# Tuning an antibody against a bacterial HMA domain

The antibody Fv studied here covers a mostly helical face of a bacterial HMA domain-containing protein, along with the adjoining loops. Structures and binding effects alike are computed rather than measured, and may be mistaken.

Target: MNDLTFAVSGLTCQGCVRSVTKAIQKSDPQAQVEVNLDEMKLKAQTQLSAAELQARIEAAGFSGHEIAV

Starting design: VH: QVHLVQSGSELKKPGASVKVSCKASGYSITGNLIKWVRQAPGQGLEWMGWIFSSTGFTAYAQGFTGRFVFSLDTSVDTAFLEISSLKTEDTGIYYCATVIYDPSPYSPSGDGYLDVWGRGTLVTVSS VL: QSVLTQPPSASGTPGQSVNISCSGSSSNIGSTNVYWYQQLPGTAPKLLIYRNNNRPSGVPDRFSGSKSDTSASLAISGLRSEDEADYYCATYDDDTDEELFGGGTKLTVL

A model of the two together, with the target as the first chain:
Amino acid sequence: MNDLTFAVSGLTCQGCVRSVTKAIQKSDPQAQVEVNLDEMKLKAQTQLSAAELQARIEAAGFSGHEIAV
Amino acid sequence: QVHLVQSGSELKKPGASVKVSCKASGYSITGNLIKWVRQAPGQGLEWMGWIFSSTGFTAYAQGFTGRFVFSLDTSVDTAFLEISSLKTEDTGIYYCATVIYDPSPYSPSGDGYLDVWGRGTLVTVSS
Amino acid sequence: QSVLTQPPSASGTPGQSVNISCSGSSSNIGSTNVYWYQQLPGTAPKLLIYRNNNRPSGVPDRFSGSKSDTSASLAISGLRSEDEADYYCATYDDDTDEELFGGGTKLTVL
């Protein structure tokens, strides 16, 4: 289980949090995802690696990179 | 340098099976995904699906949900595509590809995004 | 069925500019990132544009990407004979969770 934090662009309030969470949970059903829209940050507790999490974020229509918290 | 090294051409008869290998060189497949893409002769690219090494998550495009199986052997950094009950319509070049994200603090742009493709494996299915 | 539509061919003379279009839908180009691939004859595809308008290292700035609504465009300025290749747009579809490739555009440099 990894604790990952990503800076993510393209997040809006029109259900994009739900969309990206669903995409991540398709590849790791146990993933816990929190999105802070004001900070444009995504936090995940997941078995996915940073590279795999980035692929899910990208496939959901956003762009992101891992950041240190 | 990072490469995906694919196995050689295959000539098969209808009804046979084939297993294409895709070996990572210069990095570990662990923590990475592999996608598979088919190109029939004279045709465009078709996404077949992908496999995630950390969770084993595997998804196939709708046209590839039956006879096509992706697998990984992380001990030898190799992904596999197996095609059973081969048909002449399966003739084509099969590519493996990955994205390598390197969040190294030494990356000048912070964009460690690298798209890597194998050279392709020609599978010919002929009576 | 989701489809990305590209013109089957495009042409230009050396030094000219050309645009290659890619039409999709709200569930793909309208919602997700667009990628462009160059495929030289007899070779594997090579990433040319990622995340709509970004170039990987080593891709010259005469290649550029854009998108608007449900369409995307690859622009190539200062055409050279080595640009003669097949070009594919690609994106993910938000409804099916599948990657889609366009049918490809054969670029001829005259």

Numbering is sequential along each chain. Antibody residues are marked heavy-chain or light-chain; all others belong to the target.

## Heavy-chain F57L + light-chain R51S

Heavy-chain Phe57 rests against Lys26 and Ser27, while light-chain Arg51 forms a salt bridge with Glu58. Can smaller side chains serve?

The variant is predicted to be strongly deleterious. No reliable pose emerges, plausibly because a ring and a charge pair vanish together.

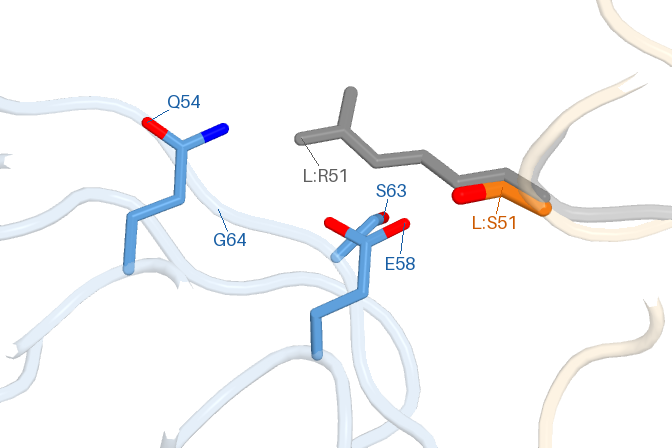
Light-chain R51S overlaid on the earlier pose near Glu58 and Ser63, with the old side chain gray, the new orange and target residues blue. Only one of the repeated predictions is pictured each time, with dashes for its possible hydrogen bonds; the discussion ignores those that don't recur across predictions.

## Heavy-chain T55P + light-chain Y92F

Heavy-chain Thr55 hydrogen-bonds to the Ser27 backbone and touches Asp28, Gln47 and Leu48. Light-chain Tyr92 meets Ala59. What happens without their hydroxyls?

A strongly deleterious effect is predicted, with no dependable pose. Proline cannot donate a hydrogen bond and may distort CDR-H2.

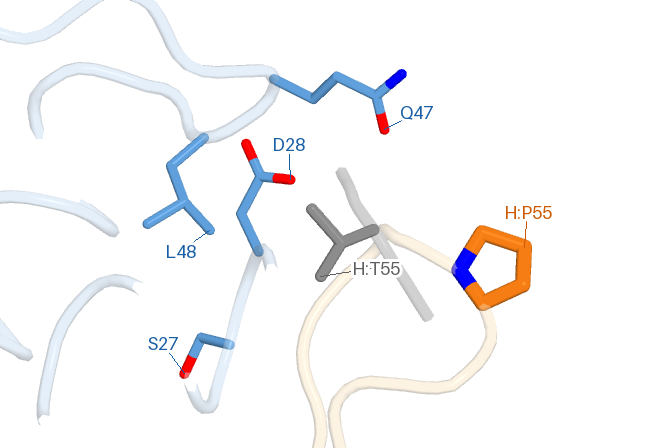
Heavy-chain T55P overlaid on the earlier pose near Ser27, Asp28, Gln47 and Leu48.

## Heavy-chain S54N + F57V + Y113W

Heavy-chain Ser54 touches Leu48 and hydrogen-bonds to Glu52 through both backbone and side chain. Heavy-chain Phe57 covers Lys26 and Ser27, and heavy-chain Tyr113 grazes Glu58. How does resizing all three go?

It is predicted to be severely deleterious, leaving the placement uncertain. Asparagine may overreach Glu52, while valine offers less packing surface than a ring.

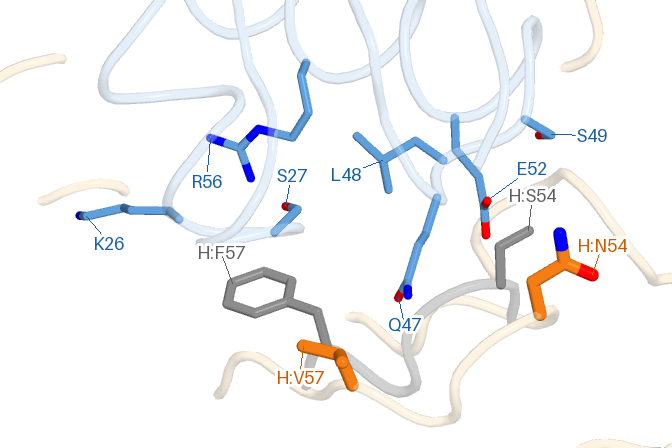
Heavy-chain S54N + F57V overlaid on the earlier pose near Lys26, Ser27, Leu48 and Glu52.

## Heavy-chain T55D + light-chain R51L

Heavy-chain Thr55 bonds to Ser27, and light-chain Arg51 pairs with Glu58. What follows from a more negative binder?

The prediction is strongly deleterious, and no pose is trustworthy. Aspartate might repel Asp28, and leucine cannot balance Glu58's charge.

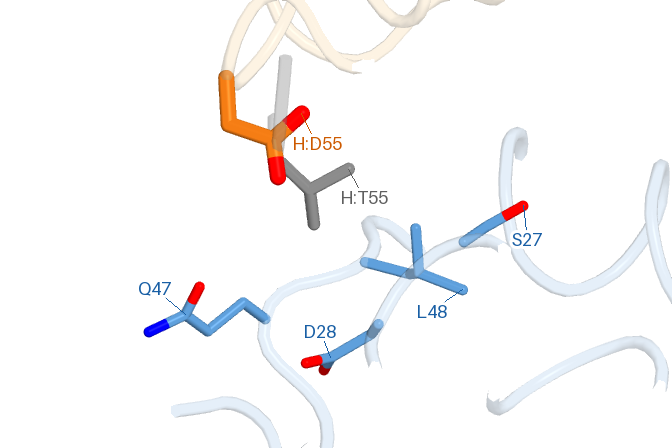
Heavy-chain T55D overlaid on the earlier pose near Ser27 and Asp28.

## Heavy-chain S53G + F57L + Y113S

Heavy-chain Ser53 also bonds twice to Glu52. Can it be trimmed along with the heavy-chain rings beside Lys26 and Glu58?

Trimming is predicted to be deleterious. The pose is unresolved, perhaps because both a hydroxyl for Glu52 and the ring at heavy-chain 57 are gone.

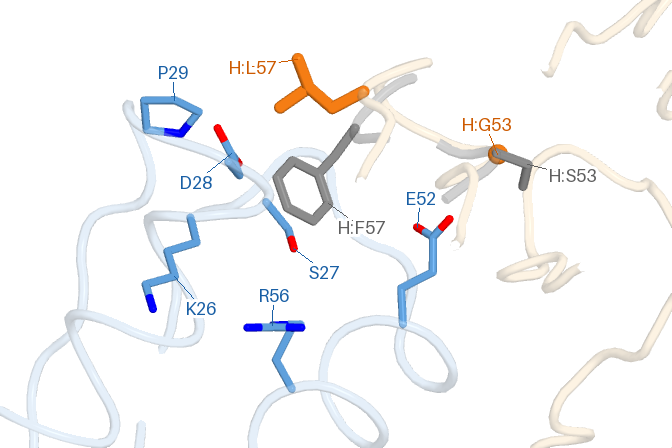
Heavy-chain F57L + S53G near Lys26, Ser27 and Glu52.

## Heavy-chain S54L + light-chain D97P

Heavy-chain Ser54 bonds to Glu52, and light-chain Asp97 forms salt bridges with Lys26 and Arg56. Will nonpolar replacements do?

They are predicted to be highly deleterious, with no convincing pose. Neither new side chain can partner a charge, which likely matters here.

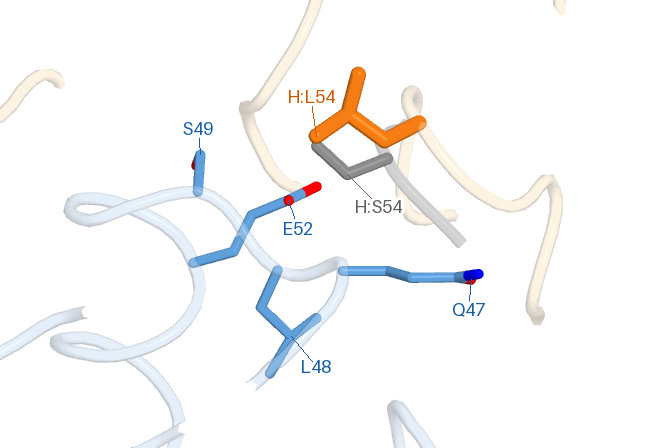
Heavy-chain S54L overlaid on the earlier pose near Leu48 and Glu52.

## Heavy-chain S53T + S54G + T55P

These neighbors in CDR-H2 supply hydrogen bonds to Glu52 and Ser27. How does the loop take rewriting?

The rewrite is predicted to be deleterious, and the antibody docks differently. Heavy-chain Thr53 only brushes Ser9, and the other two make no lasting contact, suggesting that the original loop helps set the pose.

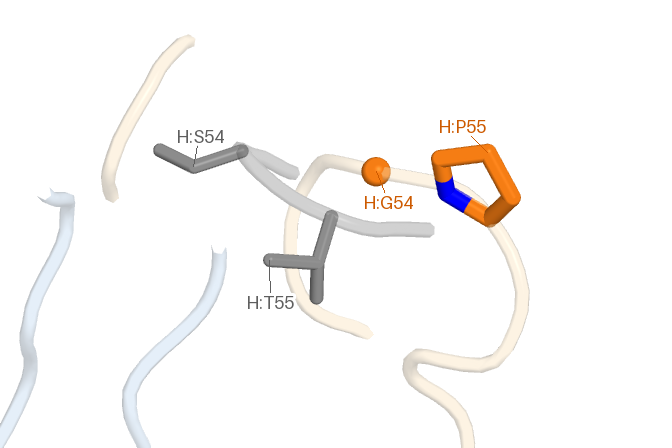
Heavy-chain T55P + S54G with the earlier binder overlaid on the variant's pose, and no target residue close enough to draw.

## Heavy-chain D111E + Y113H + light-chain Y92H

Heavy-chain Asp111 has no steady contact, heavy-chain Tyr113 skims Glu58, and light-chain Tyr92 leans on Ala59. What does this trio of mutations bring?

It is predicted to be beneficial and becomes the working design. Light-chain His92 still meets Ala59, heavy-chain Glu111 grazes His65, and heavy-chain His113 has no steady contact. These small shifts do not explain the gain, and no single mutation can be credited.

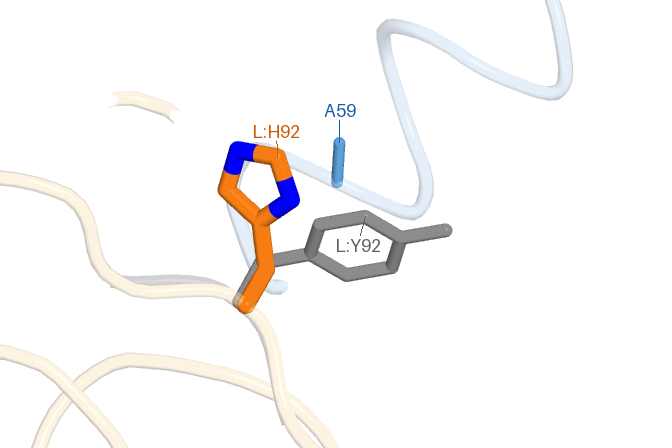
Light-chain Y92H beside Ala59.

## Heavy-chain S54T + light-chain Y35E

Heavy-chain Ser54 bonds to Glu52, and light-chain Tyr35 to Glu58. Can other polar residues stand in?

This pair is predicted to be strongly deleterious and yields no reliable pose. The new glutamate probably repels Glu58, and threonine's methyl may crowd the loop.

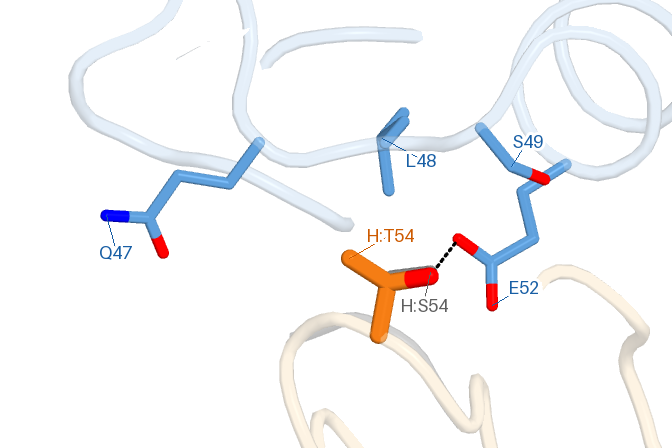
Heavy-chain S54T near Leu48 and Glu52.

## Heavy-chain G31Y + F57E + light-chain R51H

Heavy-chain Gly31 bonds through its backbone to Ser49, heavy-chain Phe57 lies against Lys26, and light-chain Arg51 engages Glu58. What do tyrosine, glutamate and histidine offer?

Together they are predicted to be severely deleterious, with the pose uncertain. Glutamate could attract Lys26 but lacks a ring, and short, mostly uncharged histidine is probably a poor partner for Glu58.

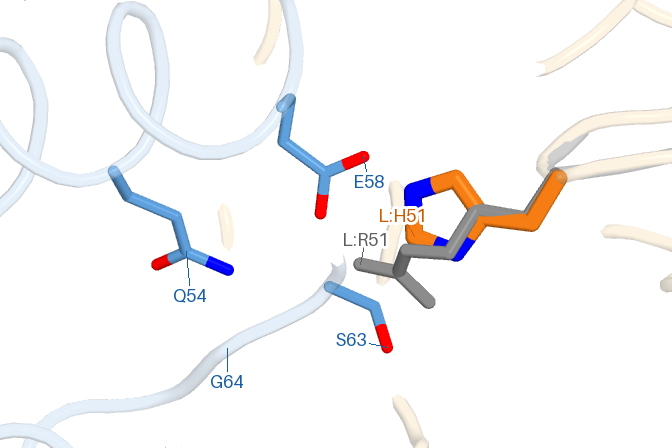
Light-chain R51H overlaid on the earlier pose near Glu58 and Ser63.

## Heavy-chain L33P + F57Y

Heavy-chain Leu33 just reaches Glu52 and Ala55, while heavy-chain Phe57 covers Lys26 and Ser27. How do proline and tyrosine fare?

A beneficial effect is predicted, and both join the working design. Heavy-chain Pro33 sits against Glu52, and heavy-chain Tyr57 keeps both contacts. Proline may steady CDR-H1 while the ring preserves packing, though their contributions cannot be separated.

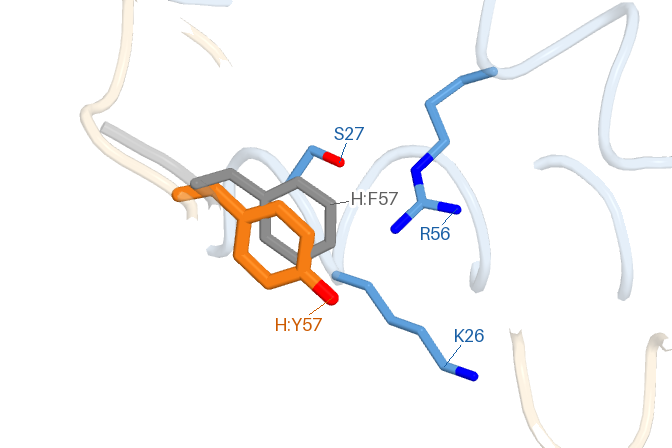
Heavy-chain F57Y near Lys26, Ser27 and Arg56.

## Heavy-chain T55N + light-chain T32F

Heavy-chain Thr55 nestles among Ser27, Asp28, Gln47 and Leu48, and light-chain Thr32 touches Gly61. What does extra bulk do?

The variant is predicted to be deleterious. Heavy-chain Asn55 keeps the Ser27 bond but loses Asp28 and Leu48, while light-chain Phe32 spreads over Ala59, Ala60 and Gly61. Contacts appear at Ala50, Ala51 and Ala55, but heavy-chain Tyr57 leaves Lys26, and light-chain Asn33 loses Gly61 and its bond to Phe62. The added packing apparently fails to compensate.

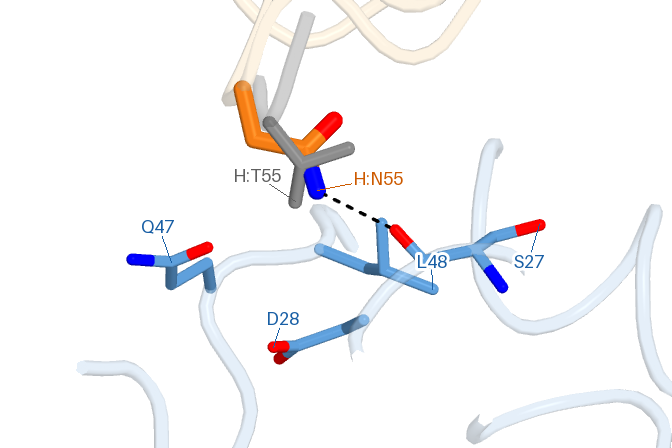
Heavy-chain T55N near Ser27, Asp28, Gln47 and Leu48.

## Heavy-chain W50Y + S54G

Heavy-chain Trp50 lies against Arg56, and heavy-chain Ser54 bonds to Glu52. Can both shrink?

Shrinking them is predicted to be strongly deleterious, and no credible pose results. Tyrosine may cover arginine less well, and glycine has no hydroxyl for Glu52.

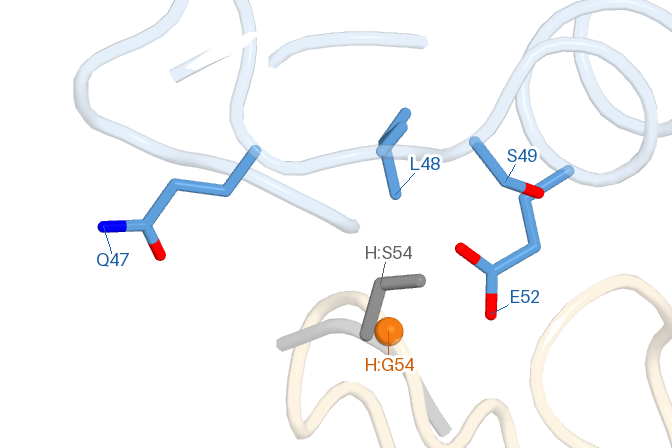
Heavy-chain S54G overlaid on the earlier pose near Leu48 and Glu52.

## Heavy-chain Y101N + light-chain R51K

Heavy-chain Tyr101 rests on Ala51 and Gln54, while light-chain Arg51 pairs with Glu58 and touches Ser63. What if one loses its ring and the other keeps its charge?

The predicted effect is highly deleterious, without a dependable pose. Asparagine may leave the helix uncovered, and lysine may not reproduce arginine's forked hydrogen bonding.

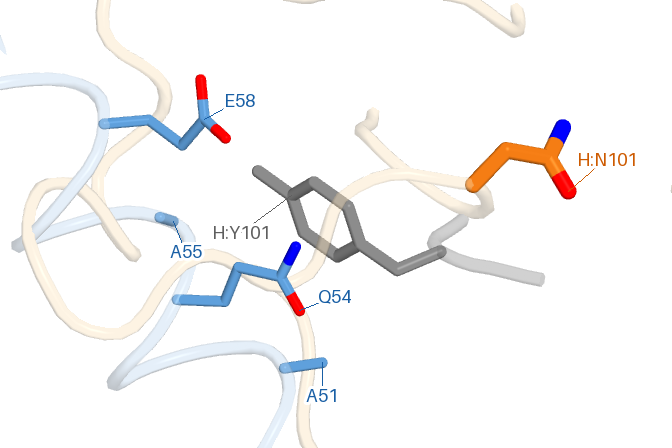
Heavy-chain Y101N overlaid on the earlier pose near Ala51 and Gln54.

## Heavy-chain S54L + light-chain S31V

Heavy-chain Ser54 contacts Leu48 and Glu52, whereas light-chain Ser31 only skims Ala60 and Gly61. Do greasier side chains suit these spots?

They are predicted to be deleterious. Light-chain Val31 skims the same residues. Heavy-chain Leu54 touches Ser49 and Glu52 and keeps its backbone bond, but the side-chain bond and Leu48 contact disappear, which is the likelier cost.

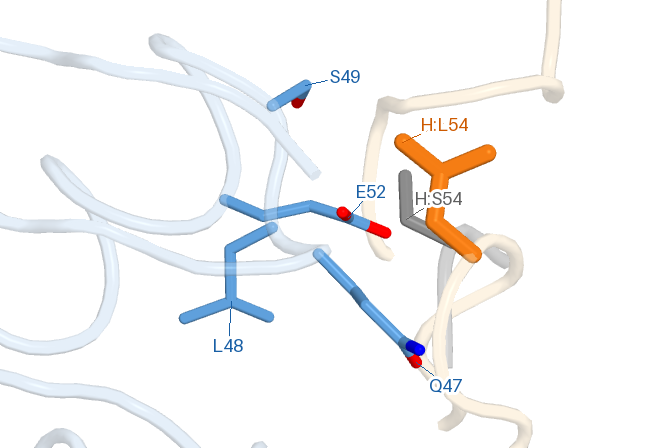
Heavy-chain S54L near Leu48, Ser49 and Glu52.

## What the target wants

The best design carries heavy-chain L33P + F57Y + D111E + Y113H and light-chain Y92H. It is predicted to be much better than the start, with moderate confidence in its interface.

Final design: VH: QVHLVQSGSELKKPGASVKVSCKASGYSITGNPIKWVRQAPGQGLEWMGWIFSSTGYTAYAQGFTGRFVFSLDTSVDTAFLEISSLKTEDTGIYYCATVIYDPSPYSPSGEGHLDVWGRGTLVTVSS VL: QSVLTQPPSASGTPGQSVNISCSGSSSNIGSTNVYWYQQLPGTAPKLLIYRNNNRPSGVPDRFSGSKSDTSASLAISGLRSEDEADYYCATHDDDTDEELFGGGTKLTVL

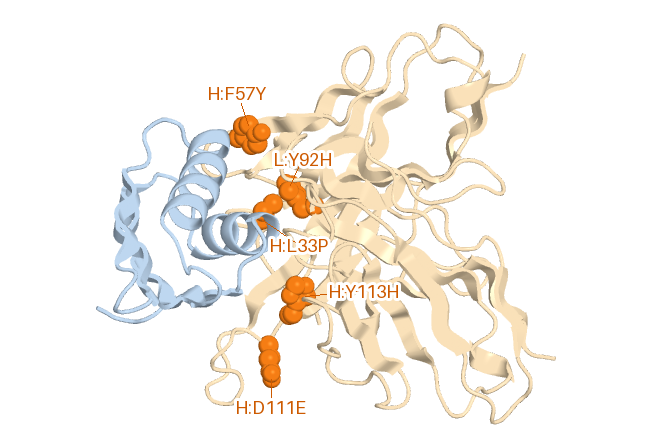
The final complex, with the target pale blue, the binder pale orange and the changed side chains as orange spheres.

Mutations always came in groups, so lessons about single positions are inferences. The predictions favor small hydroxyl residues at heavy-chain 53 to 55, bonding to Glu52 and the Ser27 backbone. They favor aromatic rings at heavy-chain 50, 57 and 101, covering Arg56, Lys26 with Ser27, and Ala51 with Gln54, respectively. On the light chain, they favor Arg51 and Tyr35 facing Glu58, and Asp97 facing Lys26 and Arg56.

The predicted gains come from variants that preserve this network while changing lightly engaged positions or exchanging one ring for another. The predictions argue against replacing heavy-chain Ser54 or Thr55, removing the ring at heavy-chain 57, breaking the salt bridges, or placing acids beside Asp28 or Glu58.